# Fitting a minibinder to an endonuclease VII domain-containing protein

The site on this target, an endonuclease VII domain-containing protein from Pseudonocardiaceae, poses a mixed chemical problem. Its largely helical surface sets leucines and tyrosines among arginines and acidic side chains. A binder has to cover the nonpolar parts while leaving nearby charges either paired or in contact with water.

Target sequence: MSRERYHRTLADQRDRRYRSRYGISSEQVDLLRYEQGYCCAICGRAESDLTQGLVVDHCHITDTVRALLCTTCNAGIGQFQDSPDLLRAAVAYLARADELIATYESERDYE

Starting minibinder, 85 residues: MKYEEFKKLSIKERIKKVKKLIKLIKKAIKSKNKGTKEQKEELKEIVKEFEEEEDKEEKEKYIIRYMALIHFIFGPKEVEEIEKQ

Here is the predicted structure of the unmutated complex.
Amino acid sequence: MSRERYHRTLADQRDRRYRSRYGISSEQVDLLRYEQGYCCAICGRAESDLTQGLVVDHCHITDTVRALLCTTCNAGIGQFQDSPDLLRAAVAYLARADELIATYESERDYE
Amino acid sequence: MKYEEFKKLSIKERIKKVKKLIKLIKKAIKSKNKGTKEQKEELKEIVKEFEEEEDKEEKEKYIIRYMALIHFIFGPKEVEEIEKQ
């Protein structure tokens, strides 16, 4: 197989994988990359800085692609059951922790 | 170029900017020794298909694929810097 034919075969295989797994073409994935500035849609880390690059975030209930994420953000929202309510609760929890740190720093200065 | 700027351009303007970018990227790959052998060959194939496509509207898919590959090779910040030359 020539190198030109080999490269076209790999592109066709990638396209078939995206279509079979997610119902979108590789062209649609490349457009998503461009729309997202080649960064994770949540944390903003650049694809070029990620060992695994960006992965497709796919909702198996609705059978739709939401966006492209780094593996950490993809796994993270999955640990919170893809639930905005649980994620909001986590934000509120962290905000309370940050208030405690700010109080500690203020009391240090007070003295 | 950010996508929001890109989508406001006519296809004619997009083609003009990508032709300039292709020249700049060729220089950057050579001077910085960037990209694997396979990536460099894929870039050449995309450029060949882009140049051979006679329908201007059909050139867009090669533009999008080219942008995706150069951003993977260099990263968004470095591509932006190259574009400003």
């Amino acid at each position: 197989m020539s190198r030109e034919r080999y490269h076209r075969t790999l592109a066709d295989q990638r396209d078939r994988r995206y279509r079979s797994r997610y119902g979108i073409s590789s062209e649609q994935v490349d457009l998503l990359r461009y729309e997202q500035g080649y960064c994770c849609a949540i944390c903003g880390r650049a694809e070029s800085d990620l060992t695994q690059g960006l992965v497709v975030d796919h909702c198996h209930i609705t059978d739709t692609v939401r966006a492209l994420l780094c593996t950490t953000c993809n796994a993270g929202i999955g640990q919170f059951q893809d639930s905005p309510d649980l994620l909001r609760a986590a934000v509120a929890y962290l905000a309370r922790a940050d208030e405690l740190i700010a109080t500690y720093e203020s009391e240090r200065d007070y003295e | 170029m950010k996508y929001e700027e890109f989508k406001k351009l006519s296809i004619k303007e997009r083609i003009k900017k990508v032709k300039k970018l292709i020249k700049l990227i060729k220089k950057a790959i050579k001077s910085k020794n960037k990209g694997t052998k396979e990536q460099k060959e894929e870039l050449k194939e995309i450029v060949k298909e882009f140049e051979e496509e006679e329908d201007k509207e059909e050139k867009e898919k090669y533009i999008i694929r080219y942008m995706a590959l150069i951003h993977f090779i260099f990263g968004p910040k470095e591509v932006e810097e190259i574009e400003k030359q």

All structures and outcomes here are computed predictions, not laboratory measurements.

## 1. Ile64Thr

Replacing binder Ile64 with threonine is predicted to diminish binding sharply. From helix 4, the isoleucine rests against target Asp30, Leu31 and Tyr34, whereas the variant cannot be placed reliably. Threonine keeps the branched shape but is smaller and polar, so this patch probably needs more hydrocarbon.

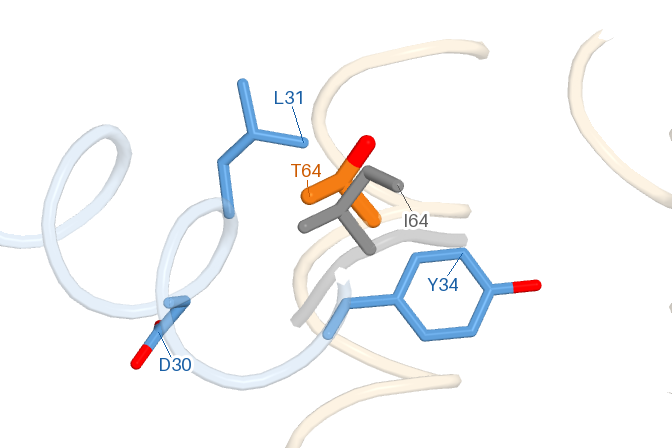
Ile64Thr beside target Asp30, Leu31 and Tyr34, with the old side chain gray, the new one orange and target residues blue. Only one of the repeated predictions is pictured each time, with dashes for its possible hydrogen bonds; a bond that most other predictions lack is treated as absent in the text.

## 2. Met1Phe

Met1Phe, at the binder's N-terminus, comes out far behind in the prediction. Met1 has a backbone hydrogen bond with target Tyr34, and the variant has no dependable binding geometry. Phenylalanine offers the same backbone groups, so that contact alone does not explain the loss.

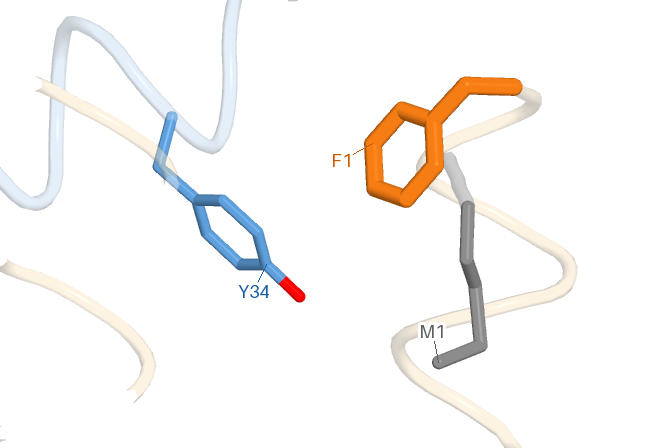
Met1Phe with target Tyr34.

## 3. Phe6Ile

The calculation strongly disfavors Phe6Ile in binder helix 1. The original ring lies against target Tyr34, and without it no convincing complex emerges. Since isoleucine is also hydrophobic, the ring's reach or flat face may be what matters.

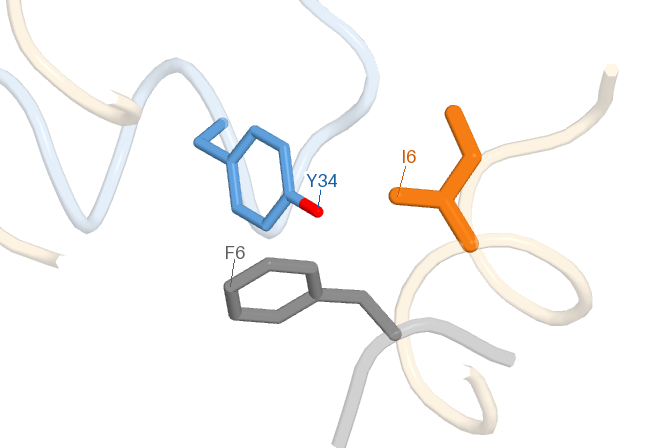
Phe6Ile with target Tyr34.

## 4. Glu45Asp

Glu45Asp in binder helix 3 leaves predicted binding essentially unchanged. Glutamate only grazes target Glu4, and the shorter aspartate has no lasting partner, so little appears to be at stake. The starting design remains the running best.

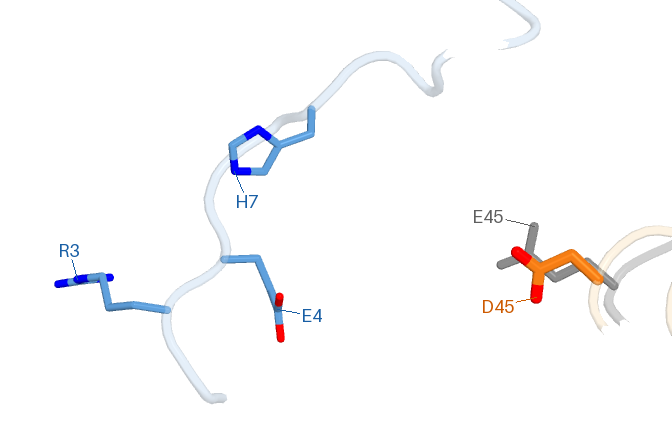
Glu45Asp with target Arg3, Glu4 and His7.

## 5. Phe72Asn

With Phe72Asn in binder helix 4, the modelled interaction gets much weaker. Phenylalanine leans on target Glu47, while the asparagine variant's placement is uncertain. A small polar amide probably cannot replace the ring's broad packing surface.

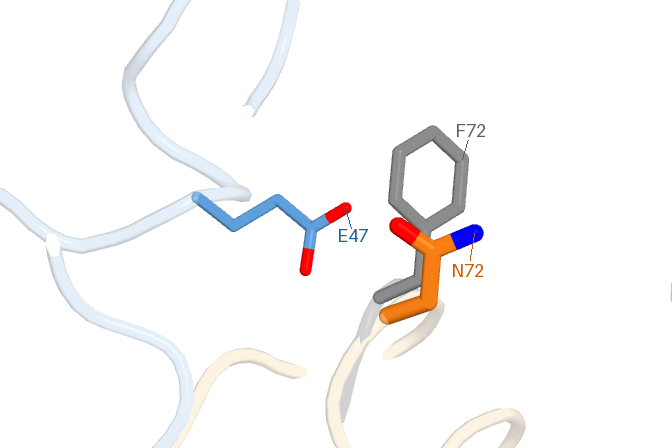
Phe72Asn near target Glu47, with the variant laid onto the earlier design's pose.

## 6. Glu60Met, Phe72Trp and Pro76Lys

This step combines Glu60Met and Phe72Trp in binder helix 4 with Pro76Lys in helix 5, and it comes out ahead in the prediction. Trp72 keeps the old ring's contact with target Glu47, extends to Gln52 and Gly53, and hydrogen bonds to the backbone of Glu47 and Leu50. Met60 brushes target Glu27, where glutamate had no stable contact. Lys76 gives up proline's packing against target Ala46 and just reaches Gly37.

Elsewhere, binder Glu45 gains packing and a backbone hydrogen bond at target Leu10, binder Arg65 meets target Arg14, and binder Met67 leaves target Tyr34. Tryptophan's larger ring and NH donor plausibly help, but no single substitution can be credited. All three enter the running best.

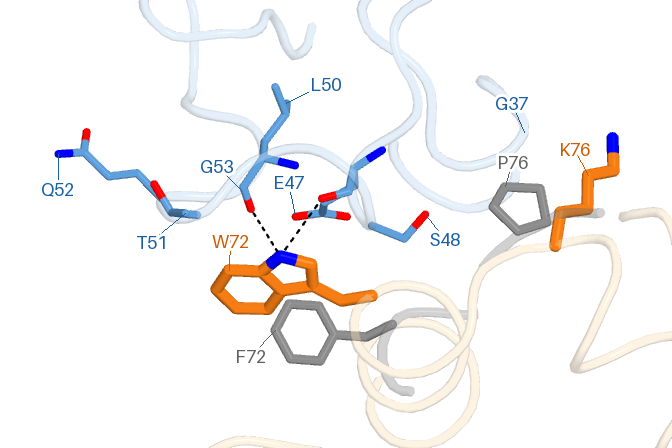
Phe72Trp and Pro76Lys with target Gly37, Glu47, Leu50, Gln52, Gly53 and their neighbors.

## 7. Arg14Lys

Arg14Lys in binder helix 2 brings a large predicted loss. Neither side chain holds a target contact, yet the binder shifts. Binder Met1 loses its hydrogen bond to target Tyr34, binder Tyr3 leaves target Leu31, and binder Arg65 stops packing against target Arg14. The effect seems indirect, and the contacts do not reveal its cause.

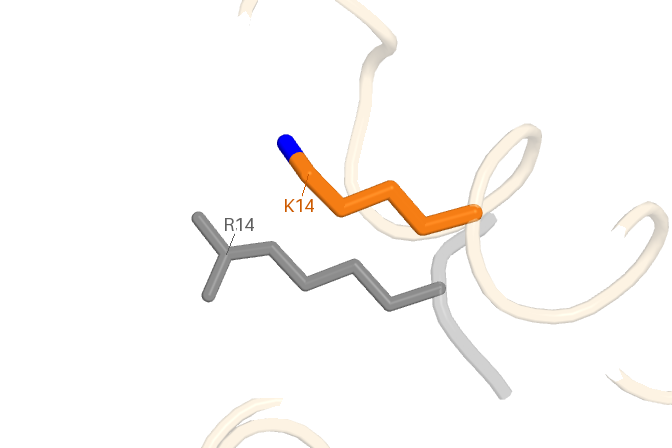
Binder Arg14Lys, with no target residue close enough to be drawn.

## 8. His71Tyr

His71Tyr in binder helix 4 falls far behind the running best in the prediction. Histidine sits against target Tyr38, and the variant finds no well-defined docking position. The longer phenol may be too bulky for this space.

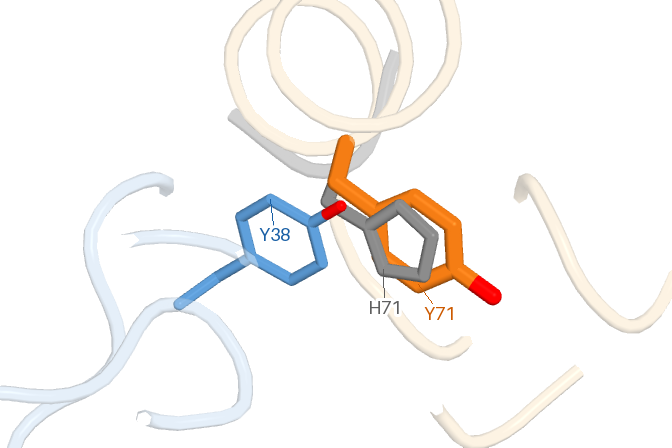
His71Tyr with target Tyr38.

## 9. Lys48Arg

Lys48Arg in binder helix 3 is heavily disfavored by the calculation. Lys48 pairs with target Glu4 in the starting design, but it has no regular partner in the running best, and arginine finds none. Binder Ala68 gains contact with target Arg33, while binder Glu45 releases target Leu10 and binder Arg65 loses its packing against target Arg14. Why these changes follow is unclear.

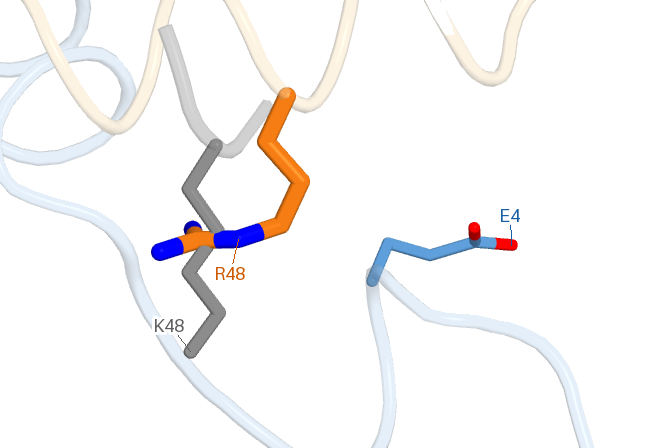
Lys48Arg with target Glu4.

## 10. Arg65Gln

The modelled interaction weakens greatly with Arg65Gln in binder helix 4. Arginine lies along target Arg14 and Asp30 and forms a salt bridge with Asp30, despite the nearby positive charges of target Arg14 and Arg33. Glutamine only skims target Ala11 and Asp30, and binder Trp72 loses its hold on target Leu50 and Gln52. The salt bridge and packing apparently outweigh the repulsion.

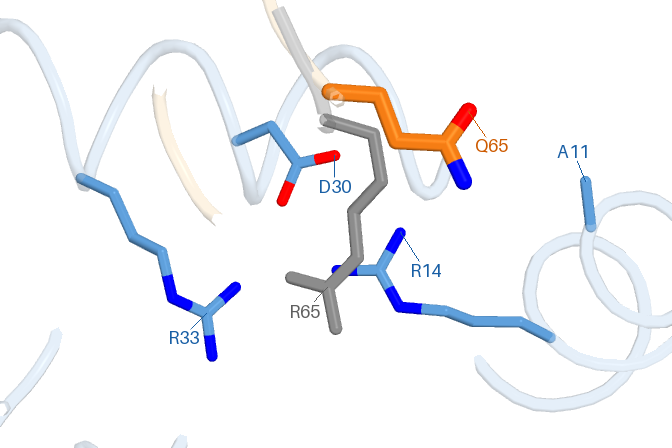
Arg65Gln with target Ala11, Arg14, Asp30 and Arg33.

## 11. Lys61Glu

Lys61Glu, a charge reversal in binder helix 4, is predicted to diminish binding substantially. Lysine contacts target Glu27, but glutamate does not, perhaps because the acids repel each other. The binder moves, bringing its Tyr3 to target Glu35 and Gly37 and its Met67 to target Tyr34. In exchange, Tyr3 leaves target Leu31, and binder Met1 and Glu45 lose their hydrogen bonds to the target.

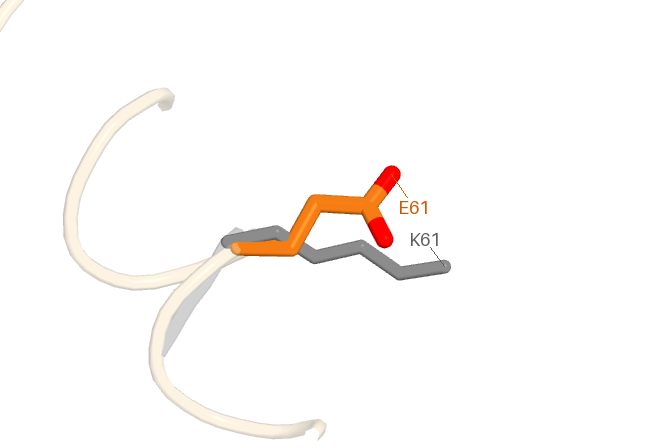
Lys61Glu, with the old binder laid onto the new pose and no target residue close enough to be drawn.

## 12. Tyr3His

Tyr3His in binder helix 1 yields a predicted gain and joins the running best. Tyrosine spans target Leu31, Tyr34 and Glu35. In a shifted pose, histidine hydrogen bonds to the backbone of target Tyr34 and nestles against Tyr34, Gly37 and Tyr38. The smaller polar ring may fit better where the target helix turns into a loop.

Binder Lys7 also gains packing against target Tyr34 and Glu35, with a hydrogen bond to the Glu35 backbone. Binder Met1 loses its bond to target Tyr34, and binder Glu45 leaves target Leu10.

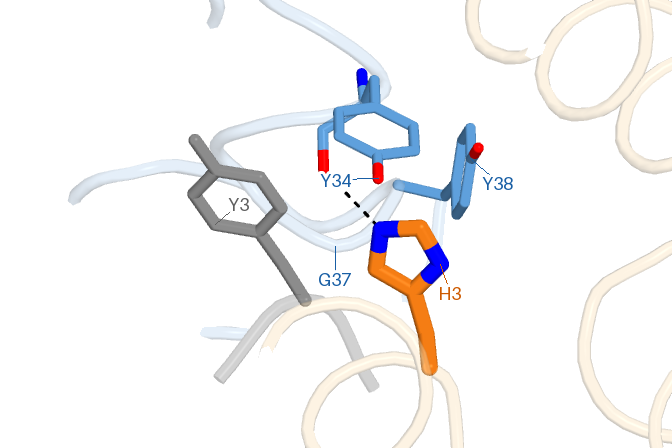
Tyr3His with target Tyr34, Gly37 and Tyr38, the old binder laid onto the new pose.

## 13. Ala68Val

A large predicted loss follows Ala68Val in binder helix 4. Alanine sits against target Asp30 and has a backbone hydrogen bond with target Arg33. Valine touches both but lacks that bond, and binder Trp72 loses the contact it now has with target Arg14. The added branch may wedge apart a close approach.

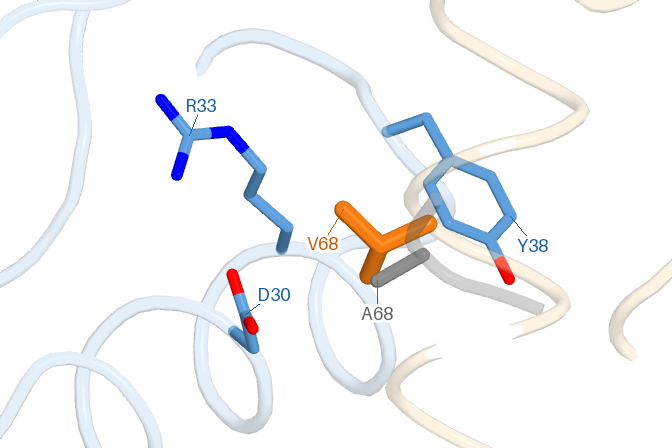
Ala68Val with target Asp30, Arg33 and Tyr38.

## 14. Arg14Trp

Binder Arg14Trp is strongly disfavored by the calculation. In the running best, this arginine makes glancing contact with target Tyr34, while the tryptophan variant has no trustworthy pose. Added bulk or lost charge could be responsible, but so faint a contact settles neither.

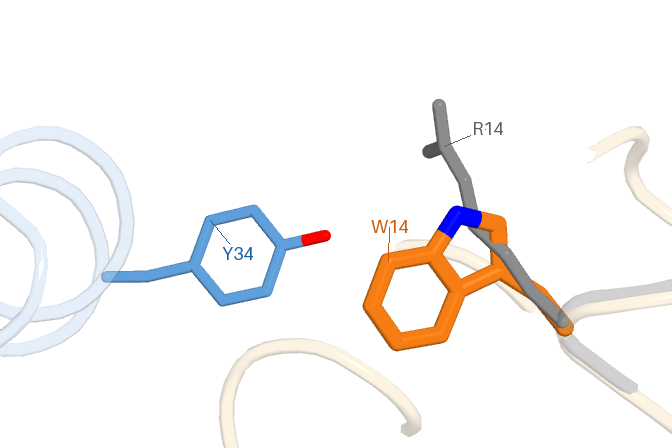
Binder Arg14Trp near target Tyr34, with the variant laid onto the earlier design's pose.

## 15. Arg14Lys

Binder Arg14Lys, now made in the design carrying His3, is predicted to boost binding and is carried forward. Like arginine, lysine only grazes target Tyr34. The new contacts come from binder Glu38, which lies against target Gln13, hydrogen bonds to the backbone of target Arg14 and forms a salt bridge with target Arg17.

The same substitution gives a large predicted loss in step 7, and the two parent designs differ only by Tyr3His. Its value therefore seems to depend on the pose that accompanies histidine, although the link to Glu38 is unexplained.

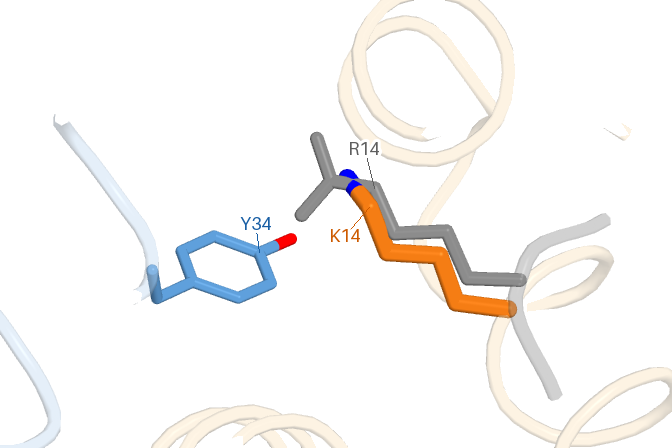
Binder Arg14Lys with target Tyr34.

## 16. Lys7Trp, Ile64Ser and Leu69Arg

Lys7Trp in binder helix 1, together with Ile64Ser and Leu69Arg in helix 4, makes the modelled interaction far weaker. Beforehand, Lys7 engages target Tyr34 and the Glu35 backbone, Ile64 covers target Leu31 and Tyr34, and Leu69 lightly meets target Arg14 and Arg33. Afterward, the binder cannot be positioned with confidence.

Serine echoes the polar substitution of step 1, tryptophan removes lysine's amine, and arginine adds positive charge near target arginines. Any of these could contribute, and this step does not separate them.

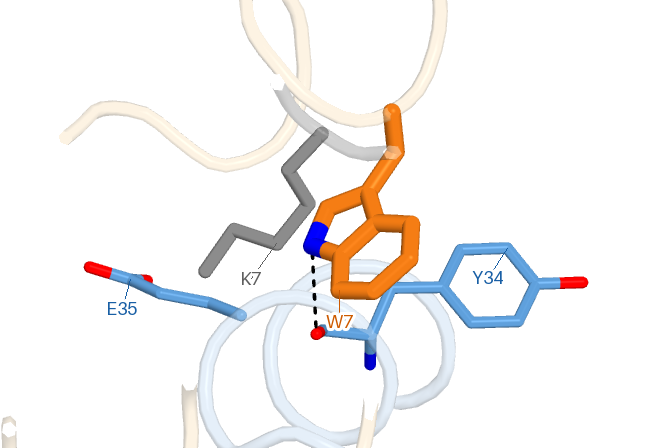
Lys7Trp with target Tyr34 and Glu35.

## 17. Lys16Glu

Lys16Glu in binder helix 2 comes out about level in the prediction and is not kept. Neither residue engages the target consistently, which probably explains why this charge reversal is tolerated.

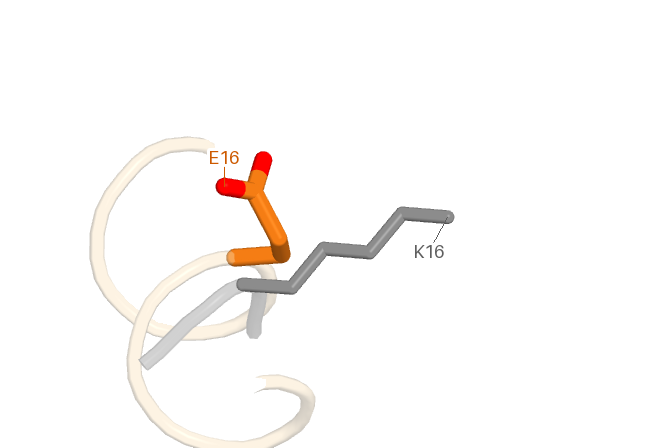
Lys16Glu, with no target residue close enough to be drawn.

## The resulting design

The overall best is the design from step 15, carrying Tyr3His, Arg14Lys, Glu60Met, Phe72Trp and Pro76Lys. It comes out far ahead of the start in the prediction, and its interface is modelled with confidence.

Final sequence: MKHEEFKKLSIKEKIKKVKKLIKLIKKAIKSKNKGTKEQKEELKEIVKEFEEEEDKEEKMKYIIRYMALIHWIFGKKEVEEIEKQ

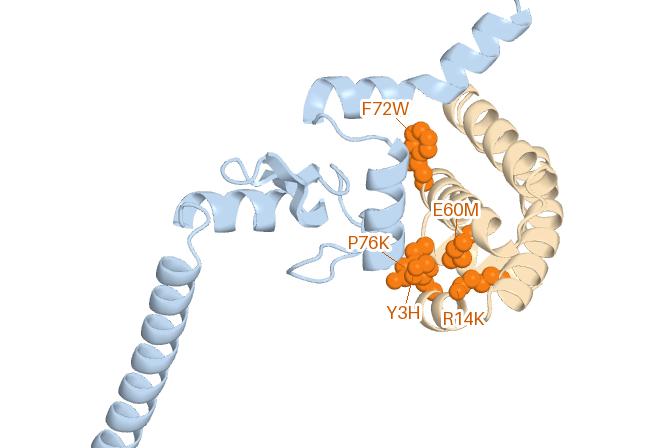
The whole final complex, with the target pale blue, the binder pale orange and side chains that differ from the start as orange spheres.

## What this target wants from a binder

The predictions favor surrounding target Tyr34, here with binder His3, Phe6, Lys7, Ile64 and Met67. Among the residues compared, they prefer an aromatic ring at binder position 6, a sizeable hydrophobic side chain at 64, and histidine over tyrosine at 3 and 71, both next to target Tyr38. Binder His3, Lys7 and Lys76 add hydrogen bonds to the target backbone at Tyr34, Glu35 and Gly37, respectively.

Along the charged surface, the favored design pairs binder Arg65 with target Asp30, and binder Glu38 and Glu42 with target Arg17 and Arg14, though these glutamates are never varied. The calculation prefers a small residue at binder position 68 and appears to favor a large aromatic at 72, where tryptophan ends up against target Arg14.

The predictions argue against small polar residues at binder positions 64 and 72, extra bulk at 68 and 71, glutamine at 65, an acid at 61, phenylalanine at 1 and tryptophan at 14. Even lysine and arginine are not interchangeable in the calculation: Lys48Arg is disfavored without any steady target contact, and binder Lys14 is favored only once His3 is in place.